The target is a flavodoxin from Bacillota.

Target sequence: MRIGIIVHSQTGHTFSVAEKLQEKLSAAGHTVDLERLQTVGEAKLGAKVNFEALPDIGTYDALVFGAPVQAFSLSSVMQVYLGQITAVQGKRVAFLVTQQSPFSWMGGTRALRQFRNANGLRGAVFCGTGLVNWSKAGREQQINDVVKNLSQQLCPK

Starting binder sequence: VTYRLSKDEKKEIIEIGRDMLDEADKFIKSGDKEQFEYVREFIDILNDIIESVEGESSVSEDDYEIVRDMKEAYEMDSDEDD

Folding the sequences together gives this model.
Amino acid sequence: MRIGIIVHSQTGHTFSVAEKLQEKLSAAGHTVDLERLQTVGEAKLGAKVNFEALPDIGTYDALVFGAPVQAFSLSSVMQVYLGQITAVQGKRVAFLVTQQSPFSWMGGTRALRQFRNANGLRGAVFCGTGLVNWSKAGREQQINDVVKNLSQQLCPK
Amino acid sequence: VTYRLSKDEKKEIIEIGRDMLDEADKFIKSGDKEQFEYVREFIDILNDIIESVEGESSVSEDDYEIVRDMKEAYEMDSDEDD
């Protein structure tokens, strides 16, 4: 499959998990692009999120969207991005969320729900989710498990 | 826009909110300082929502969605399989 991994990552945590997912999917024989969303300028009072360039997602068979939890919700950058995309009808989609807080009910589960319910993703085929608690012990194993599970859910054998 | 909460909704939000606060407080007492700021922010926001619910029995649309999603996630996470 042609797979696009599209992430917002401020501290690099979400991006590092996405890199491992790209490696796993590529090793399985897929064509995998990894794109990190880039915003224009510095946020000011009243300023909107603007992107330098948007990835062209129309050619992908499957997509993974990744973002951190910010203020107990899906990051605002990813929320704005999802409001601007179209042409996902029939594409397979999966979601990746990272959080600094220790419990999923402190934002991670809400962020995954926001992905699932995003209007820009109407008509996509939901395949699965992954949540990484960056502050939790055993982080390396947690990441490996999430990457394995997302790979299987997106591309079942 | 605000949501007017039923008596049952108000009771449920307050009861679950207090359980979440208790769990967060236990974590602060047992966790390292690195995670303290993230959990304290949660406590402050949830306390503000509970005070609004107790005082007026209504919440903003945004606060309602946050509390609804947190409550559902907390209830799911609190189920234990042995």

All the structures and binding outcomes described here come from computation, and none has been measured.

What does p.Glu41Thr do to the starting binder, our initial template? Glu41, in the binder's second helix, rests against the target's Phe72. The substitution is predicted to be neutral. The shorter threonine only grazes Phe72, and the binder's Tyr38 loses its hydrogen bond to the target's Gln100, so neither interaction seems decisive here. The template is unchanged.

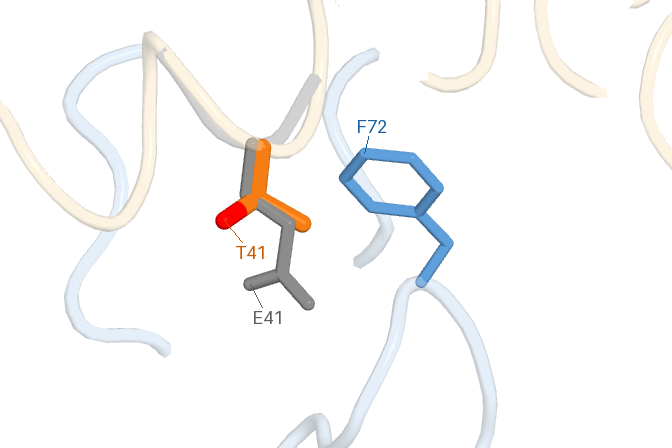
The p.Glu41Thr substitution beside the target's Phe72, with the old side chain in gray, the new one in orange and target residues in blue. Throughout, dashed lines are the polar contacts of just the one model drawn; the discussion ignores those that don't recur across predictions.

How does a mutant with p.Phe42Leu and p.Glu65Gln compare? The binder's Phe42 lies against the target's Phe72, Trp105 and Met106, while Glu65, in the third helix, just brushes the target's Arg110. Computed binding stays about level, and the template remains. The mutant cannot be placed on the target reliably, so this is weak evidence that leucine can do the work of the aromatic ring.

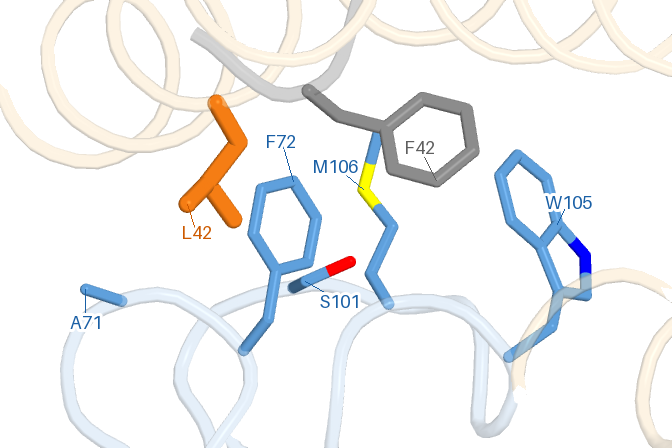
The p.Phe42Leu substitution among the target's Phe72, Trp105 and Met106.

What happens when p.Glu23Ile is paired with p.Tyr74Phe? Glu23, in the binder's first helix, leans on the target's Phe103 and Trp105, and Tyr74, in the third, also meets Trp105. The calculation has no real preference, so the template stays. Both new residues keep the same partners, which suggests that these contacts depend more on carbon surface than on the glutamate's charge or the tyrosine's hydroxyl.

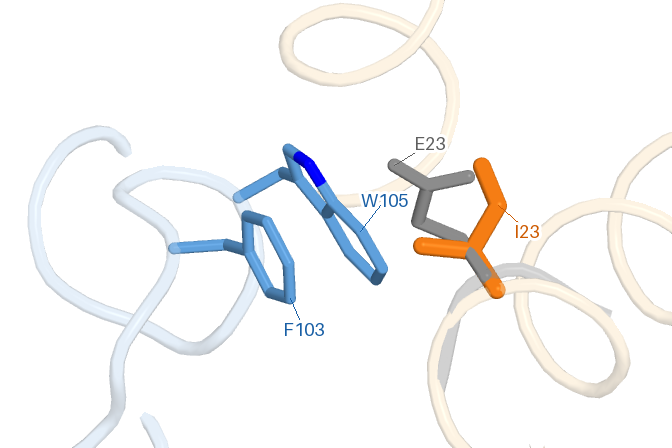
The p.Glu23Ile substitution next to the target's Phe103 and Trp105.

What is the effect of p.Tyr74Met alone? It replaces a binder ring that sits against the target's Trp105 with a flexible, nonpolar chain. This is predicted to destabilize the complex, and it is not kept. The mutant's binding geometry is uncertain, but a plausible reason is that methionine cannot offer tryptophan the broad, rigid surface of an aromatic ring.

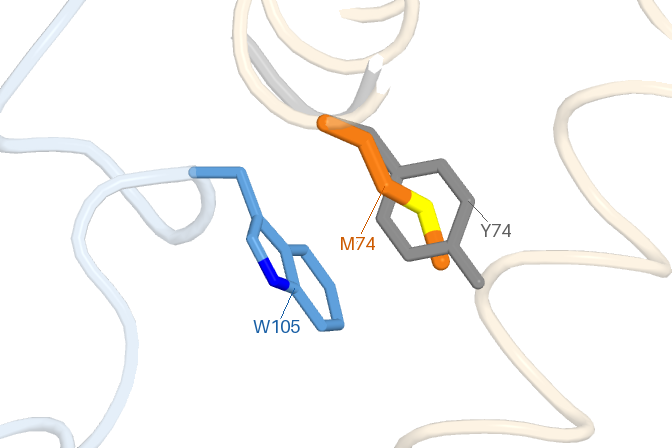
The p.Tyr74Met substitution near the target's Trp105.

How do p.Tyr38Arg and p.Glu65Gly fare together? In the binder's second helix, Tyr38 contacts the target's Gln100 and Ser101 and hydrogen-bonds to Gln100, whereas Glu65 hardly reaches the target's Arg110. The mutant is inferior by the score and is set aside. No dependable arrangement emerges for it. Arginine may fit the loop less well than tyrosine, or glycine may loosen the third helix; the pair cannot distinguish these possibilities.

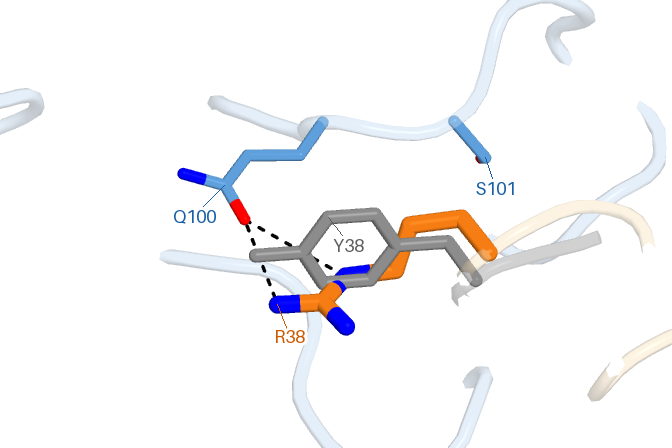
The p.Tyr38Arg substitution beside the target's Gln100 and Ser101.

What follows from p.Ala24Tyr and p.Phe27Leu, both in the binder's first helix? Ala24 makes only glancing contact with the target's Met106, and Phe27 covers the target's Pro102 and Phe103. Computed binding goes down, leaving the template in place. The new contacts cannot be read with confidence. Tyrosine could be too bulky for the space alanine occupies, and leucine gives up a flat ring of the kind that sits well against proline.

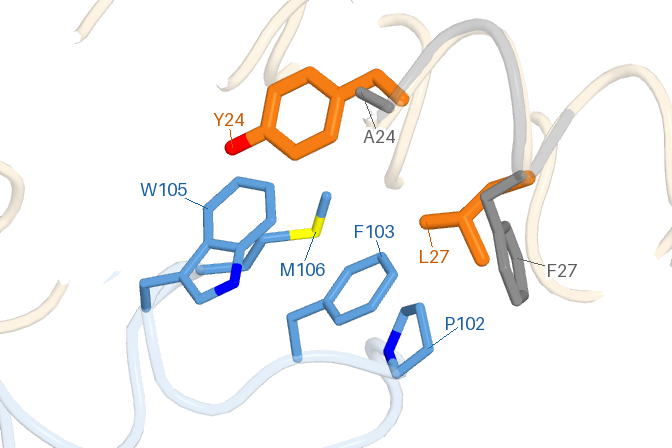
The p.Ala24Tyr and p.Phe27Leu substitutions, overlaid on the template's pose, near the target's Pro102, Phe103, Trp105 and Met106.

How does the complex respond to p.Glu23Val with p.Glu65Ser? The binder's Glu23 lies on the target's Phe103 and Trp105, and Glu65 only skims the target's Arg110. The pair is predicted to stabilize the complex, and this mutant becomes the template. Val23 keeps both aromatic partners, while Ser65 forms hydrogen bonds with Arg110, including one involving the backbone. A compact nonpolar group by the rings and a small polar one by the arginine both make chemical sense, though neither is tested alone.

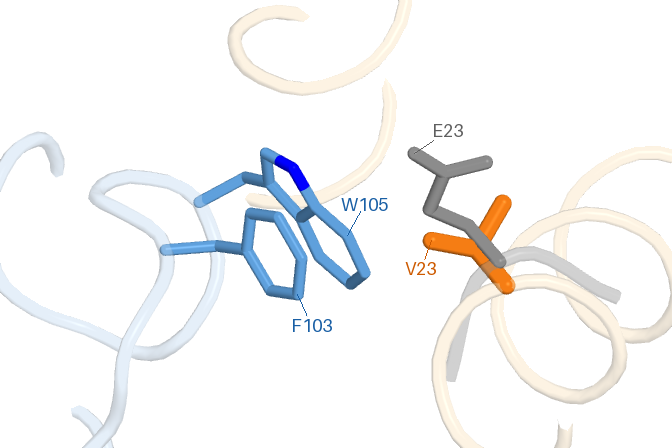
The p.Glu23Val substitution next to the target's Phe103 and Trp105.

What do p.Val23Leu and p.Glu72Asp do to this template? The binder's Val23 touches the target's Phe103 and Trp105, and the binder's Glu72, in the third helix, makes a salt bridge with the target's Arg113. The calculation disfavors the mutant, which is dropped. Its position on the target is unresolved. Aspartate keeps the charge but may fall short of the arginine, and leucine may fit the rings differently from valine.

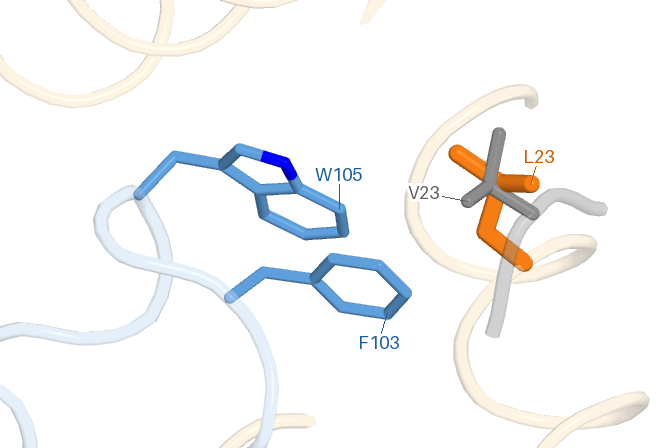
The p.Val23Leu substitution by the target's Phe103 and Trp105.

What comes of combining p.Met20Tyr with p.Ile66Gln? Met20, in the binder's first helix, contacts the target's Trp105, while Ile66, in the third, sits against the target's Phe72 and Arg110. The combination is predicted to be strongly deleterious and is not carried forward. Without a trustworthy model of the complex, the cause is open: a rigid ring may crowd Trp105, or a polar amide may be a poor replacement for isoleucine's nonpolar surface.

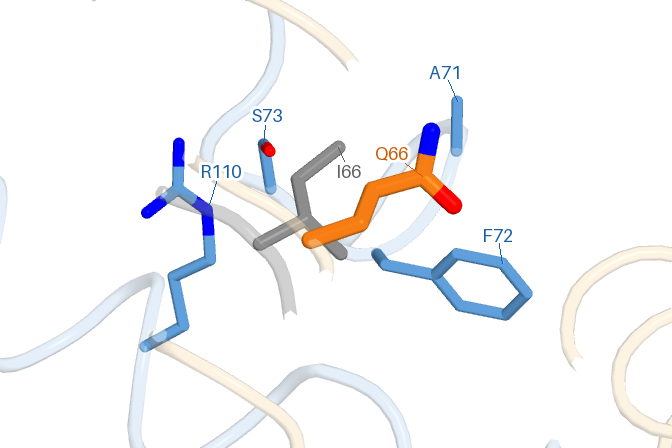
The p.Ile66Gln substitution, overlaid on the template's pose, near the target's Phe72 and Arg110.

How do two conservative substitutions, p.Val23Ile and p.Ile66Val, affect the binder? One adds a carbon where Val23 meets the target's Phe103 and Trp105, and the other removes one where Ile66 meets the target's Phe72 and Arg110. By the score the mutant is inferior, so the template holds. Its contacts are uncertain. Isoleucine at position 23 was tolerated in an earlier pair, which casts some suspicion on the shortening at 66, although that comparison used a different template.

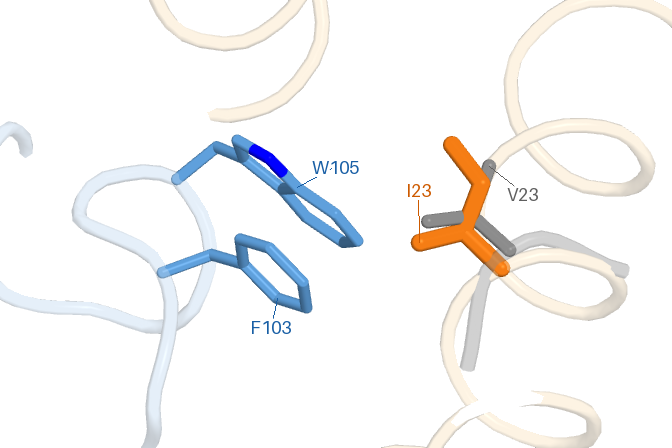
The p.Val23Ile substitution beside the target's Phe103 and Trp105.

What happens when p.Tyr38Glu and p.Met70Arg introduce two charges? In this template the binder's Tyr38 rests on the target's Gln100 and Ser101, and Met70, in the third helix, has slight contact with the target's Trp105. Computed binding goes down sharply, and the mutant is discarded. The model finds no convincing placement for it. Either charge could be costly to bury against these uncharged residues, and this is another unfavorable pair that removes the ring at position 38.

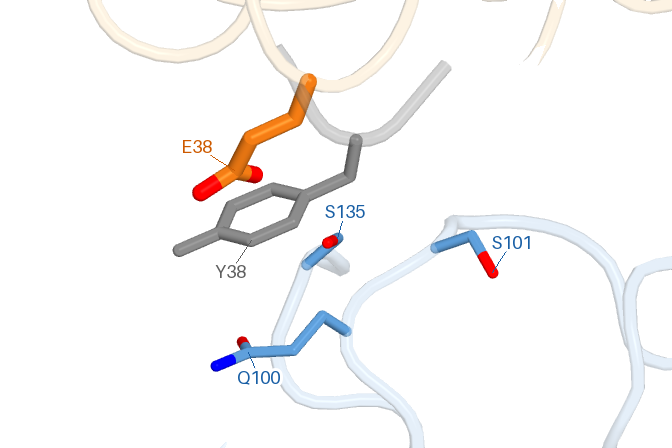
The p.Tyr38Glu substitution, overlaid on the template's pose, near the target's Gln100, Ser101 and Ser135.

Where do p.Met20His and p.Val39Ser lead? The binder's Met20 lies against the target's Trp105, and Val39, in the second helix, against the target's Pro102. The pair is predicted to destabilize the complex greatly, so the template is retained. The mutant's docking is too uncertain to describe. Both substitutions put polar groups where nonpolar ones meet a target ring, and either could weaken the hydrophobic packing.

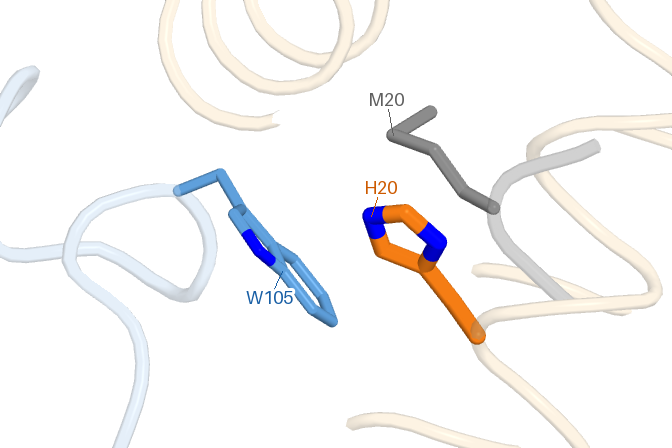
The p.Met20His substitution next to the target's Trp105.

What does p.Tyr74Asn do on its own? It puts a short amide where the binder's tyrosine contacts the target's Trp105. The mutant is strongly disfavored by the calculation and is not adopted. Although its structure is uncertain, the series is informative: phenylalanine is tolerated within a pair, methionine is unfavorable, and asparagine is much more so. Position 74 appears to need a large aromatic surface.

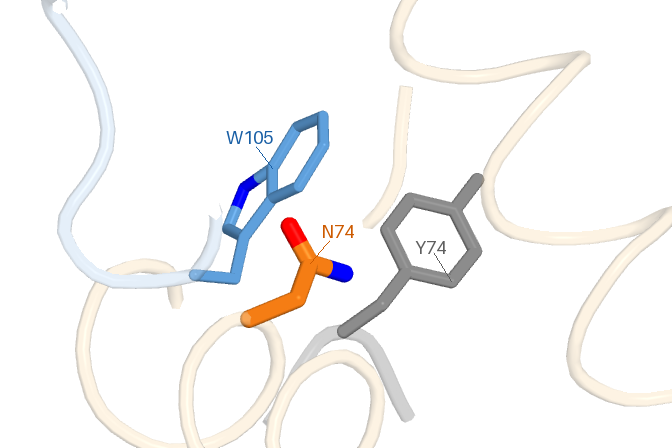
The p.Tyr74Asn substitution near the target's Trp105.

How does a mutant carrying p.Phe27His and p.Ile45Phe perform? The binder's Phe27 sits on the target's Pro102 and Phe103, and Ile45, in the second helix, touches the target's Phe72. Computed binding goes up substantially, making this the new template. His27 and Phe45 keep their predecessors' partners, and the binder's Gln35 now reaches Pro102 as well. Histidine preserves a flat ring against the proline, and phenylalanine may give Phe72 a broader aromatic partner, but the gain cannot be assigned to either one.

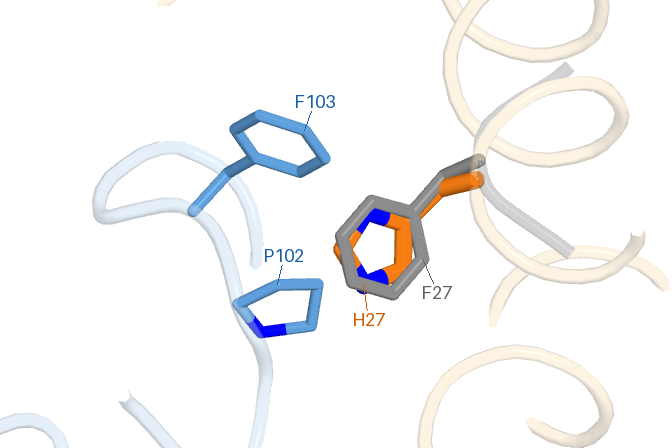
The p.Phe27His substitution beside the target's Pro102 and Phe103.

What is the result of p.Met20Leu together with p.Ile66Asp? The binder's Met20 still contacts the target's Trp105, while Ile66 now lies against the target's Arg110. This mutant is far inferior by the score, and the template stands. No reliable binding geometry is found. Aspartate might seem a natural partner for arginine, but it removes nonpolar surface and is less comfortable in a helix. Branched leucine may also follow the tryptophan's shape less well than methionine.

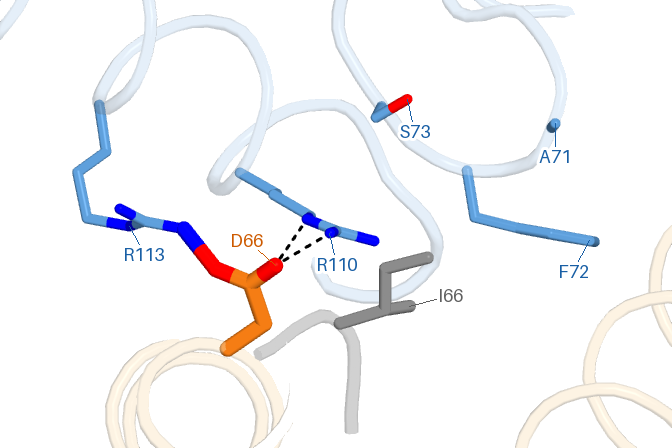
The p.Ile66Asp substitution near the target's Phe72, Arg110 and Arg113.

What does shortening one polar side chain with p.Gln35Ser do? Gln35, in the binder's second helix, touches the target's Pro102 and Ser135 and hydrogen-bonds to the Ser135 backbone. The substitution is predicted to be beneficial and joins the template. Ser35 keeps only the Pro102 contact, but the binder's Glu34 gains a salt bridge with the target's Arg139, and its Val39 gains contact with the target's Met106. The smaller residue may let the helix settle into a position that more than repays the lost hydrogen bond.

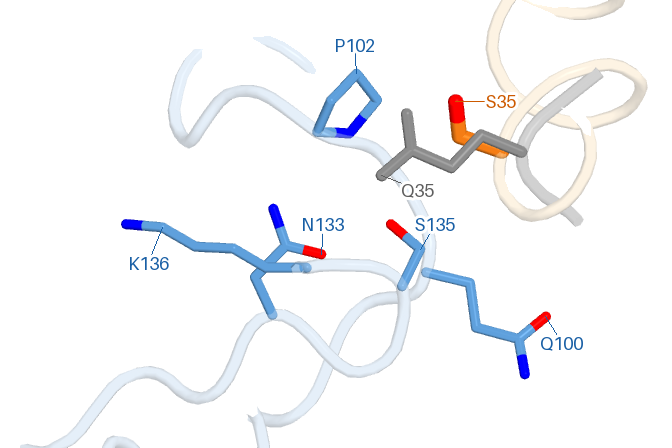
The p.Gln35Ser substitution near the target's Gln100, Pro102 and Ser135.

How does p.Glu51Lys work out alongside p.Tyr74Phe? Glu51, in the binder's second helix, has no consistent contact with the target, whereas Tyr74 meets the target's Trp105. The pair is predicted to be deleterious and is left behind. Phe74 still lies against Trp105 and Lys51 finds no lasting partner, so the contacts do not explain the result. The charge reversal might act at a distance or within the binder itself.

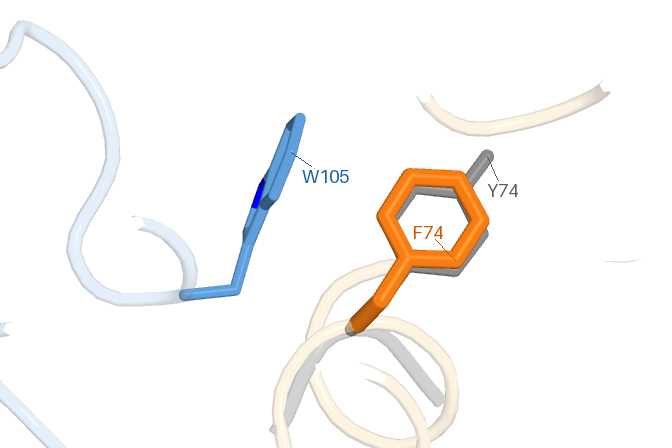
The p.Tyr74Phe substitution, from the mutant with p.Glu51Lys, beside the target's Trp105.

What if p.Tyr74Phe is paired with p.Asp81Lys instead? The binder's Tyr74 contacts the target's Trp105, and Asp81, in the binder's terminal loop, has no regular partner on the target. Computed binding is essentially unchanged, and the template is kept. Phe74 maintains the tryptophan contact, while Lys81 makes no persistent contact. This again suggests that the hydroxyl is dispensable, and it points to Lys51 as the likelier problem in the previous mutant.

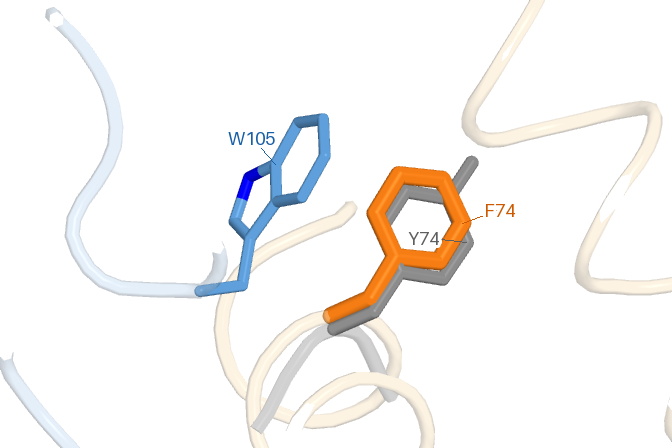
The p.Tyr74Phe substitution, from the mutant with p.Asp81Lys, beside the target's Trp105.

The best design overall carries p.Glu23Val, p.Phe27His, p.Gln35Ser, p.Ile45Phe and p.Glu65Ser. It is far superior to the starting binder by the score, and its interface is predicted with confidence.

Final binder sequence: VTYRLSKDEKKEIIEIGRDMLDVADKHIKSGDKESFEYVREFIDFLNDIIESVEGESSVSEDDYSIVRDMKEAYEMDSDEDD

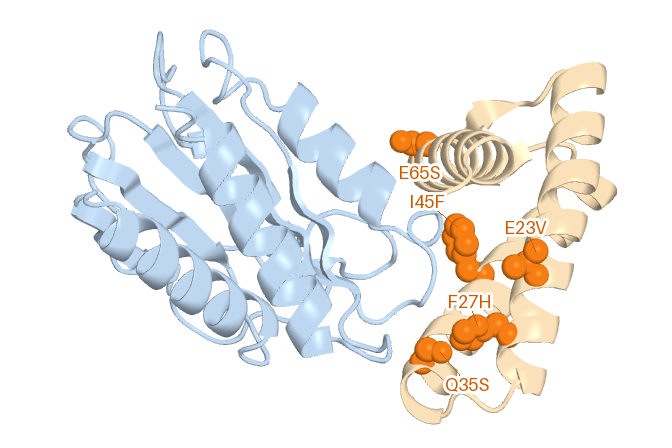
The whole final complex, with the target in pale blue, the binder in pale orange and the side chains that differ from the start as orange spheres.

The predictions favor a binder that surrounds the target's exposed loop rings with well-fitted, largely nonpolar side chains. The target's Trp105 is central, contacted by the binder's Met20, Val23, Phe42, Ala73, Tyr74 and Asp77. The clearest preference is for an aromatic ring at binder position 74, and every mutant that replaces Met20 fares much worse, though each has a second substitution. The target's Phe72 is well served by the binder's Phe42, Phe45 and Met70. Along the target's Gln100 to Phe103, the favored binder has tyrosine at 38, nonpolar valine at 39, a flat ring at 27 and a small serine at 35.

The target's arginines call for both polar partners and packing. The binder's Ser65 hydrogen-bonds to Arg110 while Ile66 lies against it, Asp69 forms salt bridges with Arg110 and Arg113, and Glu34 pairs with Arg139. Positive charge here deserves caution: the binder's Arg68 sits close to the target's Arg113, although no mutant tests its cost.

The calculations argue against removing the ring at binder position 74. With less certainty, because the substitutions come in pairs, they also argue against charges at 38 or 70, polar residues at 20, 39 or 66, extra bulk at 24 and a charge reversal at 51.